Q: The site on this actinomycete tRNA 2-thiouridine synthesizing protein A is largely helical, with greasy side chains lying among charged ones. How does a nanobody cover the first kind without stranding the second?

Target: MERLPDGAHLLRGGDLGCARLLVLLRQEAKQLPEGAVVHLETSDPIAPIDLPAWCRITGHGYLGPVEDEGVPRYGVRLSPVAKATDPQFPWRVVG

Starting nanobody, numbered sequentially like the target: QVQLVESGGGLVQAGGSLRLSCAASGSVSSIMSEGWYRQAPGKERELVAAISNYGPDTYYADSVKGRFTISRDNAKNTVYLQMNSLKPEDTAVYYCAALNFDILETYWGQGTQVTVSS

The two are predicted to dock like this:
Amino acid sequence: MERLPDGAHLLRGGDLGCARLLVLLRQEAKQLPEGAVVHLETSDPIAPIDLPAWCRITGHGYLGPVEDEGVPRYGVRLSPVAKATDPQFPWRVVG
Amino acid sequence: QVQLVESGGGLVQAGGSLRLSCAASGSVSSIMSEGWYRQAPGKERELVAAISNYGPDTYYADSVKGRFTISRDNAKNTVYLQMNSLKPEDTAVYYCAALNFDILETYWGQGTQVTVSS
């Protein structure tokens, strides 16, 4: 995961759909400090619908659209108190 | 498993209105969002409108803003696309799609034809 000058972390989604991008985020976030800010880069037009929904389900913070370089980026702040989710399905709350 | 059944397509004159319906059945509690896509001949499928099942968020393509409205009837597990002020450019096959977050899959309906005559 790429580190940005302001201290946020960039996850480039390429052609991945939003659900697959969330799976990648869950895996990559294991190496991030608590409270890390991640910018998700994706051209999937559903992202501004699914990302805030995922944040509501899990308890992570949705930061909305952020500055990009031609492909839309959306900010998420990872919460240390977010609800536990399935390792393969990070939007599925367990317990 | 989720099954999506579209209805409401047809032939209409320019300036007219249609309401598309997408009835969902099966494991509907796992649907994160639902949307309408369209594909005209020779063009790529494009997202037209979408609605979140977990919050107030909606999406509209610029080409349909102010003319199309997406809504949901949770009691019927049905999503509607109200299409007003239709133009010949809206002619396409319209597909309902639902993202099922339990299995990382998007379910697609079979499509319903909308034809807008001038």
């Amino acid at each position: 995961m790429e580190r940005l000058p302001d201290g946020a972390h960039l996850l480039r989604g390429g052609d991945l759909g939003c659900a697959r991008l969330l799976v990648l985020l869950r895996q990559e976030a294991k190496q991030l400090p608590e409270g890390a800010v991640v910018h998700l880069e994706t051209s999937d037009p559903i992202a501004p619908i699914d990302l805030p929904a995922w944040c509501r389900i899990t308890g992570h913070g949705y930061l909305g659209p952020v500055e990009d370089e031609g492909v839309p980026r959306y900010g998420v702040r990872l919460s240390p108190v977010a609800k536990a989710t399935d390792p393969q399905f990070p939007w599925r709350v367990v317990g | 498993q989720v099954q999506l059944v579209e209805s409401g397509g047809g032939l209409v004159q320019a300036g007219g209105s249609l309401r598309l319906s997408c009835a969902a059945s099966g494991s509907v509690s796992s649907i994160m969002s639902e949307g309408w896509y369209r594909q005209a001949p020779g063009k790529e499928r494009e997202l037209v409108a979408a609605i979140s099942n977990y919050g107030p968020d909606t999406y509209y393509a610029d080409s349909v803003k102010g003319r199309f409205t997406i809504s949901r009837d949770n009691a019927k597990n049905t999503v509607y696309l109200q299409m007003n002020s239709l133009k010949p450019e809206d002619t396409a096959v319209y597909y309902c799609a639902a993202l099922n977050f339990d299995i990382l899959e998007t379910y697609w309906g079979q499509g319903t034809q909308v034809t807008v005559s001038s």

A: That depends on each side chain's neighbours. Every structure and outcome here is predicted, and none is measured. Each variant makes swaps in the parent, the best binder so far.

Q: Binder S33 in CDR1 hydrogen-bonds to target D50, and L104 in CDR3 lies against target A19, R20 and W91. Is binding lost with S33P and L104Y?

A: Yes, predicted binding declines sharply, and no reliable pose emerges. Proline cannot donate that hydrogen bond and tyrosine may crowd the site; either could be responsible.

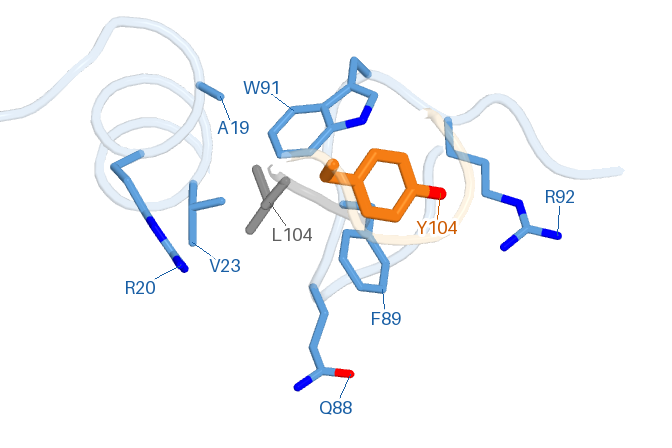
L104Y overlaid on the parent's pose, with the old side chain gray, the new one orange, and target residues including A19, R20 and W91 blue. These views use one predicted model apiece and draw its polar contacts as dashes; some don't hold up in repeat predictions, and the text doesn't count them.

Q: In CDR2, D57 touches target I49 and P52 and forms a salt bridge with R56. Does D57N weaken binding?

A: No, predicted binding looks unaffected. Asparagine keeps only I49, but binder N100 gains hydrogen bonds to target A19 and D50, perhaps compensating. The parent stays.

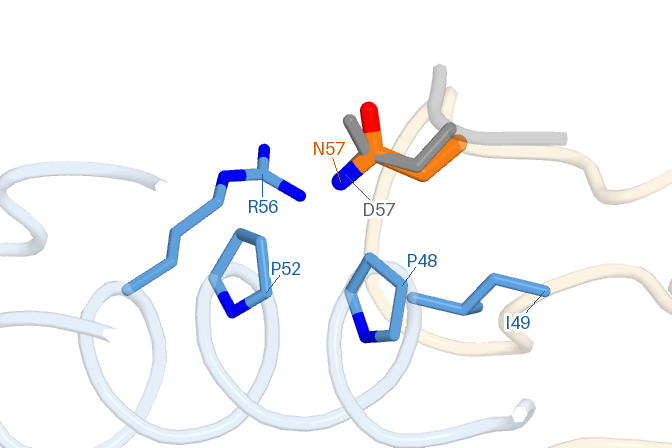
D57N beside target I49, P52 and R56.

Q: In CDR3, F101 rests on target W91, with a backbone hydrogen bond, and D102 pairs with target R92. Are F101Y and D102I worth it?

A: Probably, yes. A gain is predicted, making this the parent. Y101 meets target I57, I102 makes a backbone hydrogen bond to target R26, and binder L104 reaches target L22. The loop's shift toward the helices may explain the gain, though neither swap is isolated.

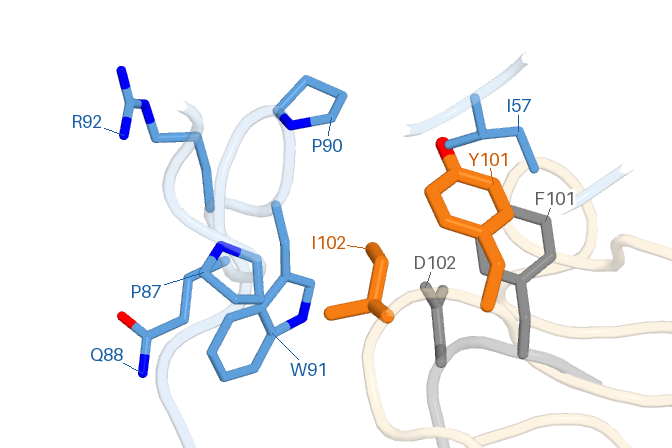
F101Y and D102I with target I57, W91 and R92.

Q: In CDR2, A50 sits against target I46, and T58 grazes target I49. Can the A50E, T58Y variant out-bind the parent?

A: No, it is predicted to fall far short, without a dependable pose. Burying glutamate against isoleucine could be costly, as could tyrosine's bulk.

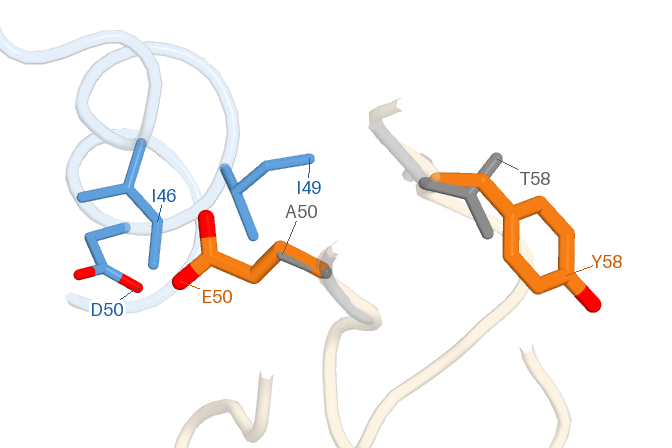
A50E and T58Y overlaid on the parent's pose near target I46, I49 and D50.

Q: S33 bonds to target D50, and I102 to target R26. If we make S33T and I102Y, do we lose affinity?

A: Yes, predicted affinity falls steeply. T33 keeps its bond and adds target I46, while Y102 turns to target W91 and R92. Binder M32 loses target D50 and W54, suggesting the new contacts come at the helix's expense.

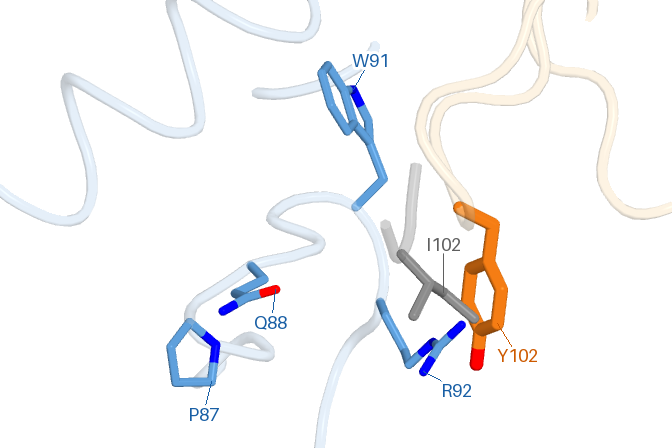
I102Y near target W91 and R92.

Q: D57 now holds only its salt bridge to target R56. What's the verdict on D57E?

A: Favourable: predicted binding improves, and this becomes the parent. Glutamate keeps the bridge and recovers target I49 and P52. Its extra methylene probably lets it reach the arginine while covering nonpolar surface.

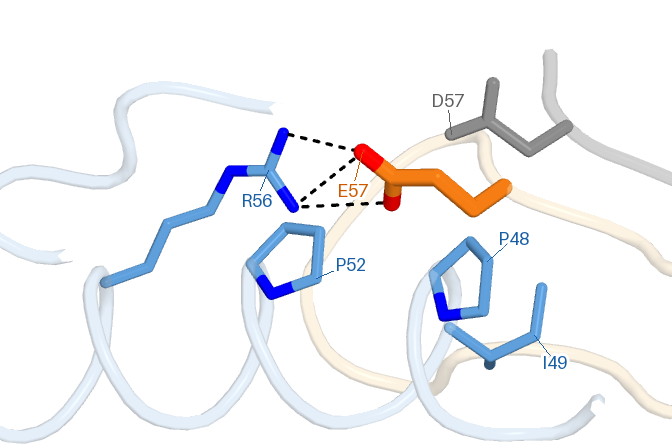
D57E with target I49, P52 and R56.

Q: Y54 in CDR2 covers target A53 and I57, with a backbone hydrogen bond to R56. L104 contacts target L22, V23 and R26. Is binding lost with Y54S and L104I?

A: Yes, modelled binding declines. S54 bonds to R56 but covers neither nonpolar residue, and I104 trades L22 and R26 for target A19 and W91. Either loss of packing could matter.

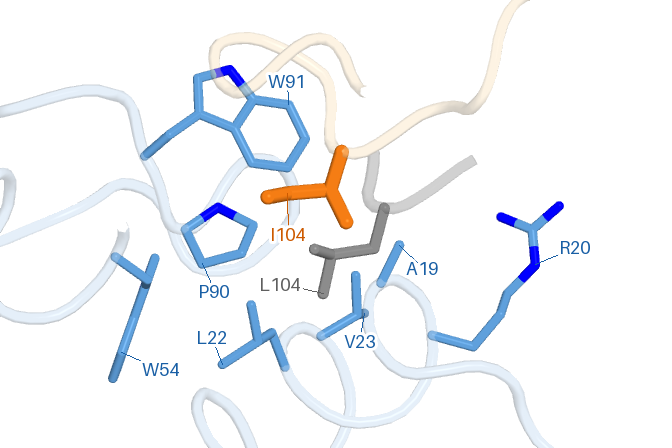
L104I among target A19, L22, V23 and W91.

Q: M32 in CDR1 nestles among target D50, A53, W54 and I57. Does M32A weaken binding?

A: Yes, the prediction says it does. Alanine only brushes A53 and I57. This lone swap suggests that methionine's long, flexible chain fills useful space.

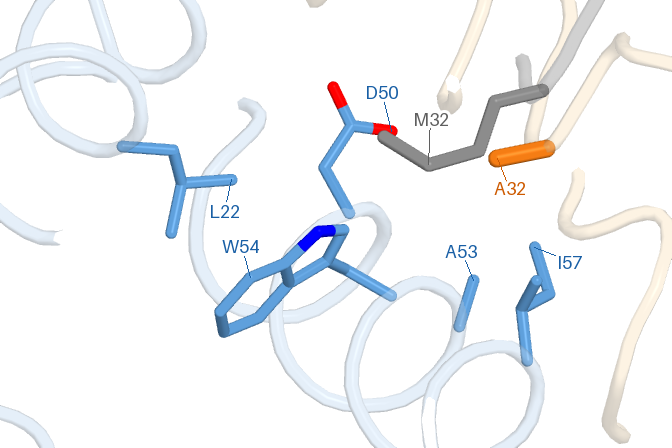
M32A facing target D50, A53, W54 and I57.

Q: E57 spans target I49, P52 and R56, and L104 still meets target L22, V23 and R26. Are E57L and L104V worth making?

A: Probably not; binding is predicted to fall a long way. L57 keeps only P52, and V104 reaches just target A19 and V23. Lost charge pairing and shorter reach may both contribute.

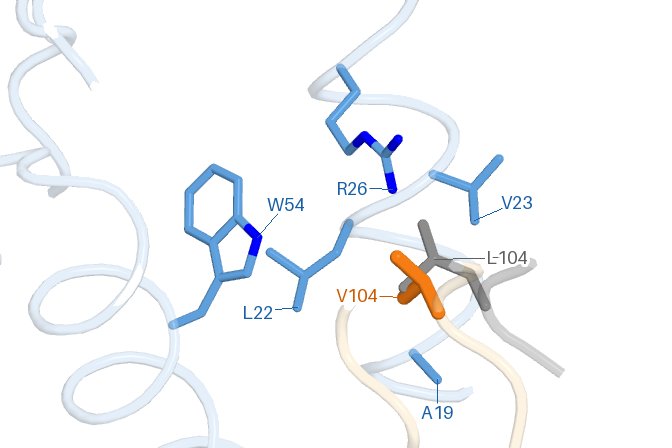
L104V near target A19, L22, V23 and R26.

Q: Y101 leans on target I57, while T106 in CDR3 has no lasting contact. Can the Y101F, T106R variant out-bind the parent?

A: Yes, it is predicted to, and it becomes the parent. F101 keeps I57, and R106 lies along target I46 and forms a salt bridge with target D50. Arginine suits that mix of grease and negative charge and is the likelier contributor, though the swaps come together.

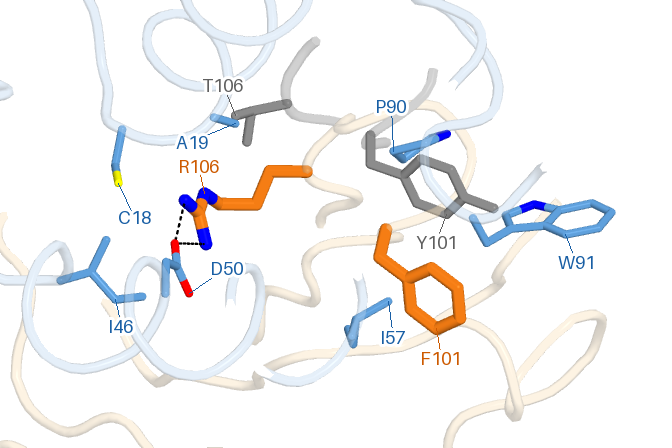
Y101F and T106R with target I46, D50 and I57.

Q: L99 in CDR3 touches target A19 and D50. If we make L99E, do we lose affinity?

A: Yes, computed affinity drops sharply. Glutamate puts its negative charge beside D50, so repulsion is the likely cause. Binder R106 gains a bridge to target D44, but it and binder A50 both lose target I46.

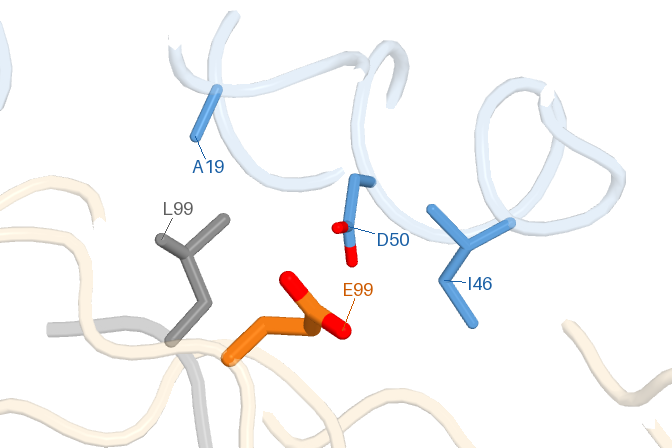
L99E near target A19, I46 and D50.

Q: I51 in CDR2 skims target I49, and Y54 still covers target A53 and I57. What's the verdict on I51V with Y54D?

A: Neutral. Predicted binding is about unchanged, so the parent stays. V51 still skims I49, and D54 just grazes target R56. The contacts don't explain why losing the ring costs so little.

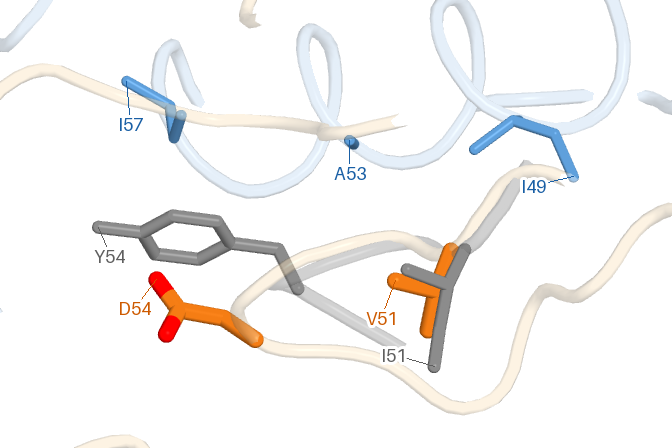
I51V and Y54D with target I49, A53 and I57.

Q: S33 bonds to target D50, and I102 now only brushes target R26, Q88 and P90. Is binding lost with S33T and I102D?

A: Yes, predicted binding declines steeply. T33 keeps the bond and adds target I49, D102 finds no stable partner, and binder F101 leaves target I57. Both threonine variants fare badly, but both also change position 102, so the cause stays open.

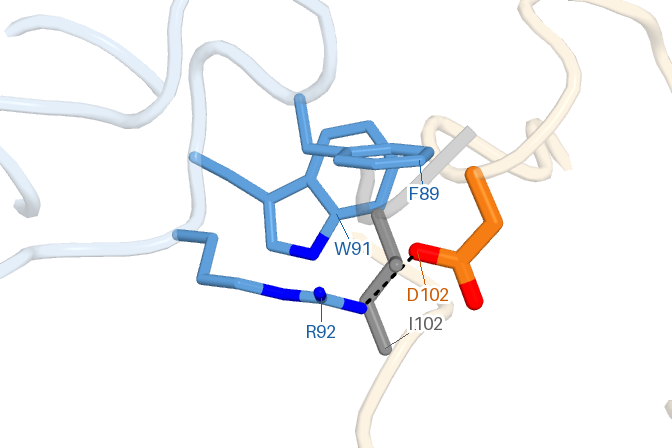
I102D near target F89, W91 and R92, with the parent overlaid on the new pose.

Q: L104 lies against target L22, V23 and R26. Does L104D weaken binding?

A: Yes, greatly, in the prediction. Aspartate leaves all three for target R20, and binder A50 and R106 lose target I46. A short, charged group seems unable to replace leucine on this largely nonpolar patch.

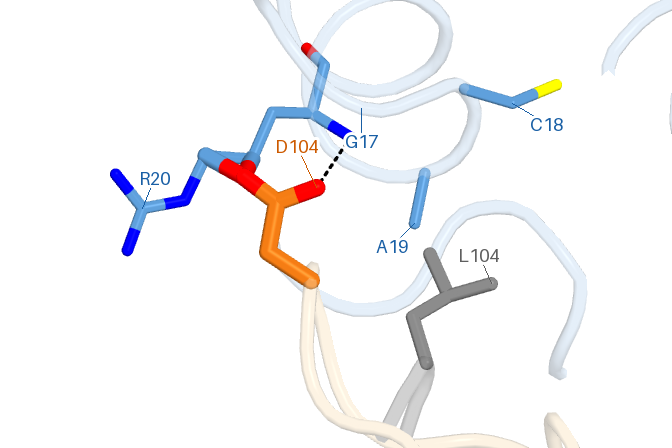
L104D near target A19 and R20, with the parent overlaid on the new pose.

Q: Y54 covers target A53 and I57, and R106 engages target I46 and D50. Are Y54G and R106K worth it?

A: Probably not; a fall in binding is predicted. G54 scarcely reaches target R56, and K106 holds no consistent contact. Positive charge alone may not replace arginine's broad hydrogen-bonding tip, though glycine could also loosen CDR2.

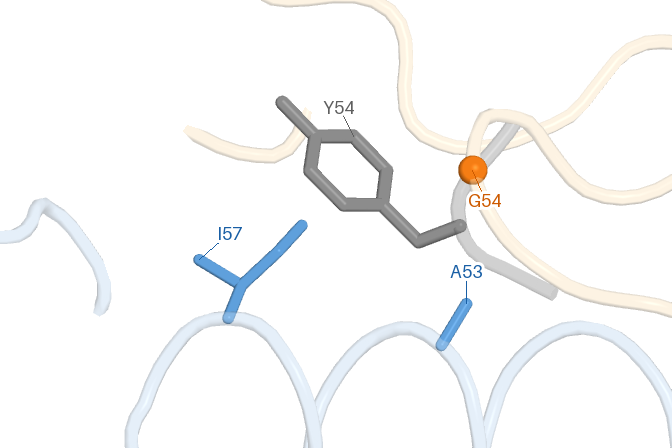
Y54G opposite target A53 and I57.

Q: E105 in CDR3 has no regular partner, while R106 has target I46 and D50. Can the E105W, R106N variant out-bind the parent?

A: No, it is expected to fall far short. Neither new residue settles on the target. Asparagine lacks arginine's reach and charge, a plausible cause, though tryptophan may share the blame.

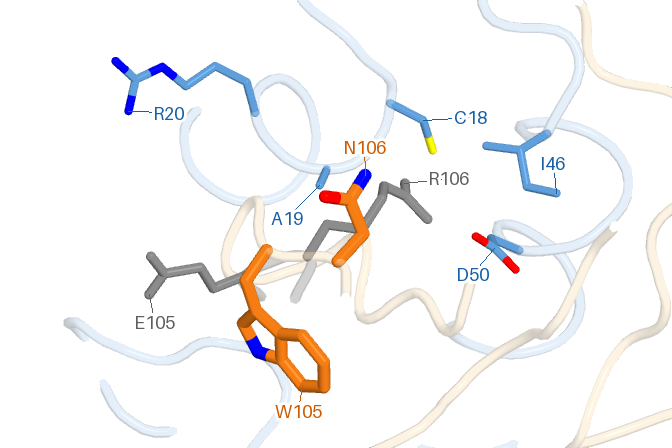
E105W and R106N near target R20, I46 and D50.

Q: Y54 meets target A53, R56 and I57, and I102 lightly touches target R26, Q88 and P90. If we make Y54F and I102T, do we lose affinity?

A: No, predicted affinity is kept, and so is the parent. F54 preserves tyrosine's contacts, suggesting the hydroxyl is dispensable, and T102 makes a backbone hydrogen bond to R26.

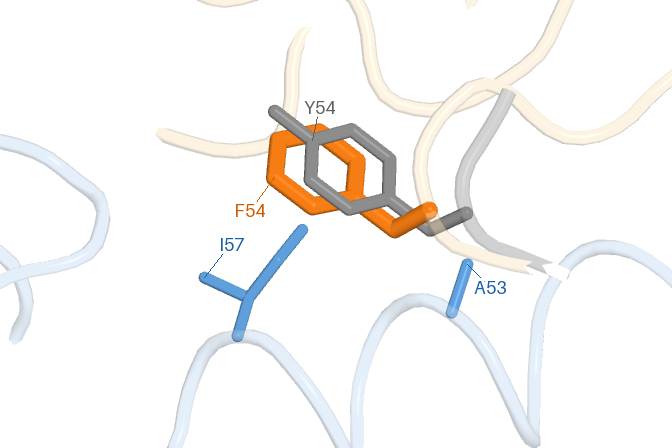
Y54F against target A53 and I57.

Q: Which design is best overall?

A: The one carrying D57E, D102I and T106R, with position 101 back to phenylalanine. It is predicted to bind far better than the start, with a confidently modelled interface.

Final sequence: QVQLVESGGGLVQAGGSLRLSCAASGSVSSIMSEGWYRQAPGKERELVAAISNYGPETYYADSVKGRFTISRDNAKNTVYLQMNSLKPEDTAVYYCAALNFIILERYWGQGTQVTVSS

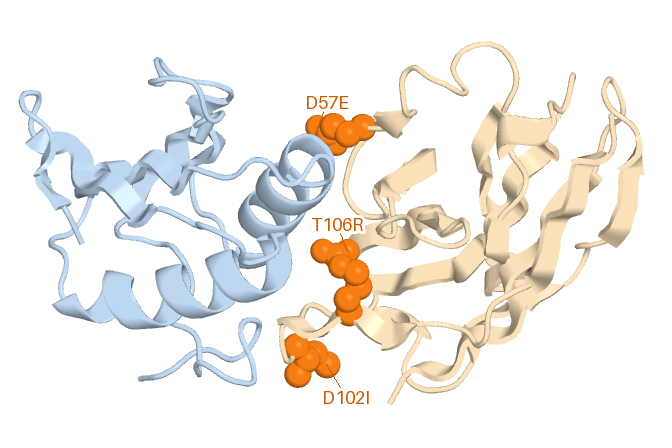
The whole final complex, target pale blue and binder pale orange, with side chains that differ from the start as orange spheres.

Q: What does this target want from a binder?

A: The predictions favour nonpolar packing with well-placed charges. Single swaps give the clearest support: long methionine at 32 against target A53, W54 and I57, leucine at 99 beside target A19 and D50, leucine at 104 on target L22 and V23, and glutamate at 57 reaching target R56.

Paired swaps suggest arginine at 106 and serine at 33 for target D50, and a small residue at 50 against target I46. An aromatic ring at 101 sits well on target I57. Position 54 appears more forgiving, and 102 seems to accept isoleucine or threonine.

The predictions argue against acids at 99 and 104 and against shrinking 32. Less certainly, they disfavour replacing R106, branching at 33, or putting valine or isoleucine at 104.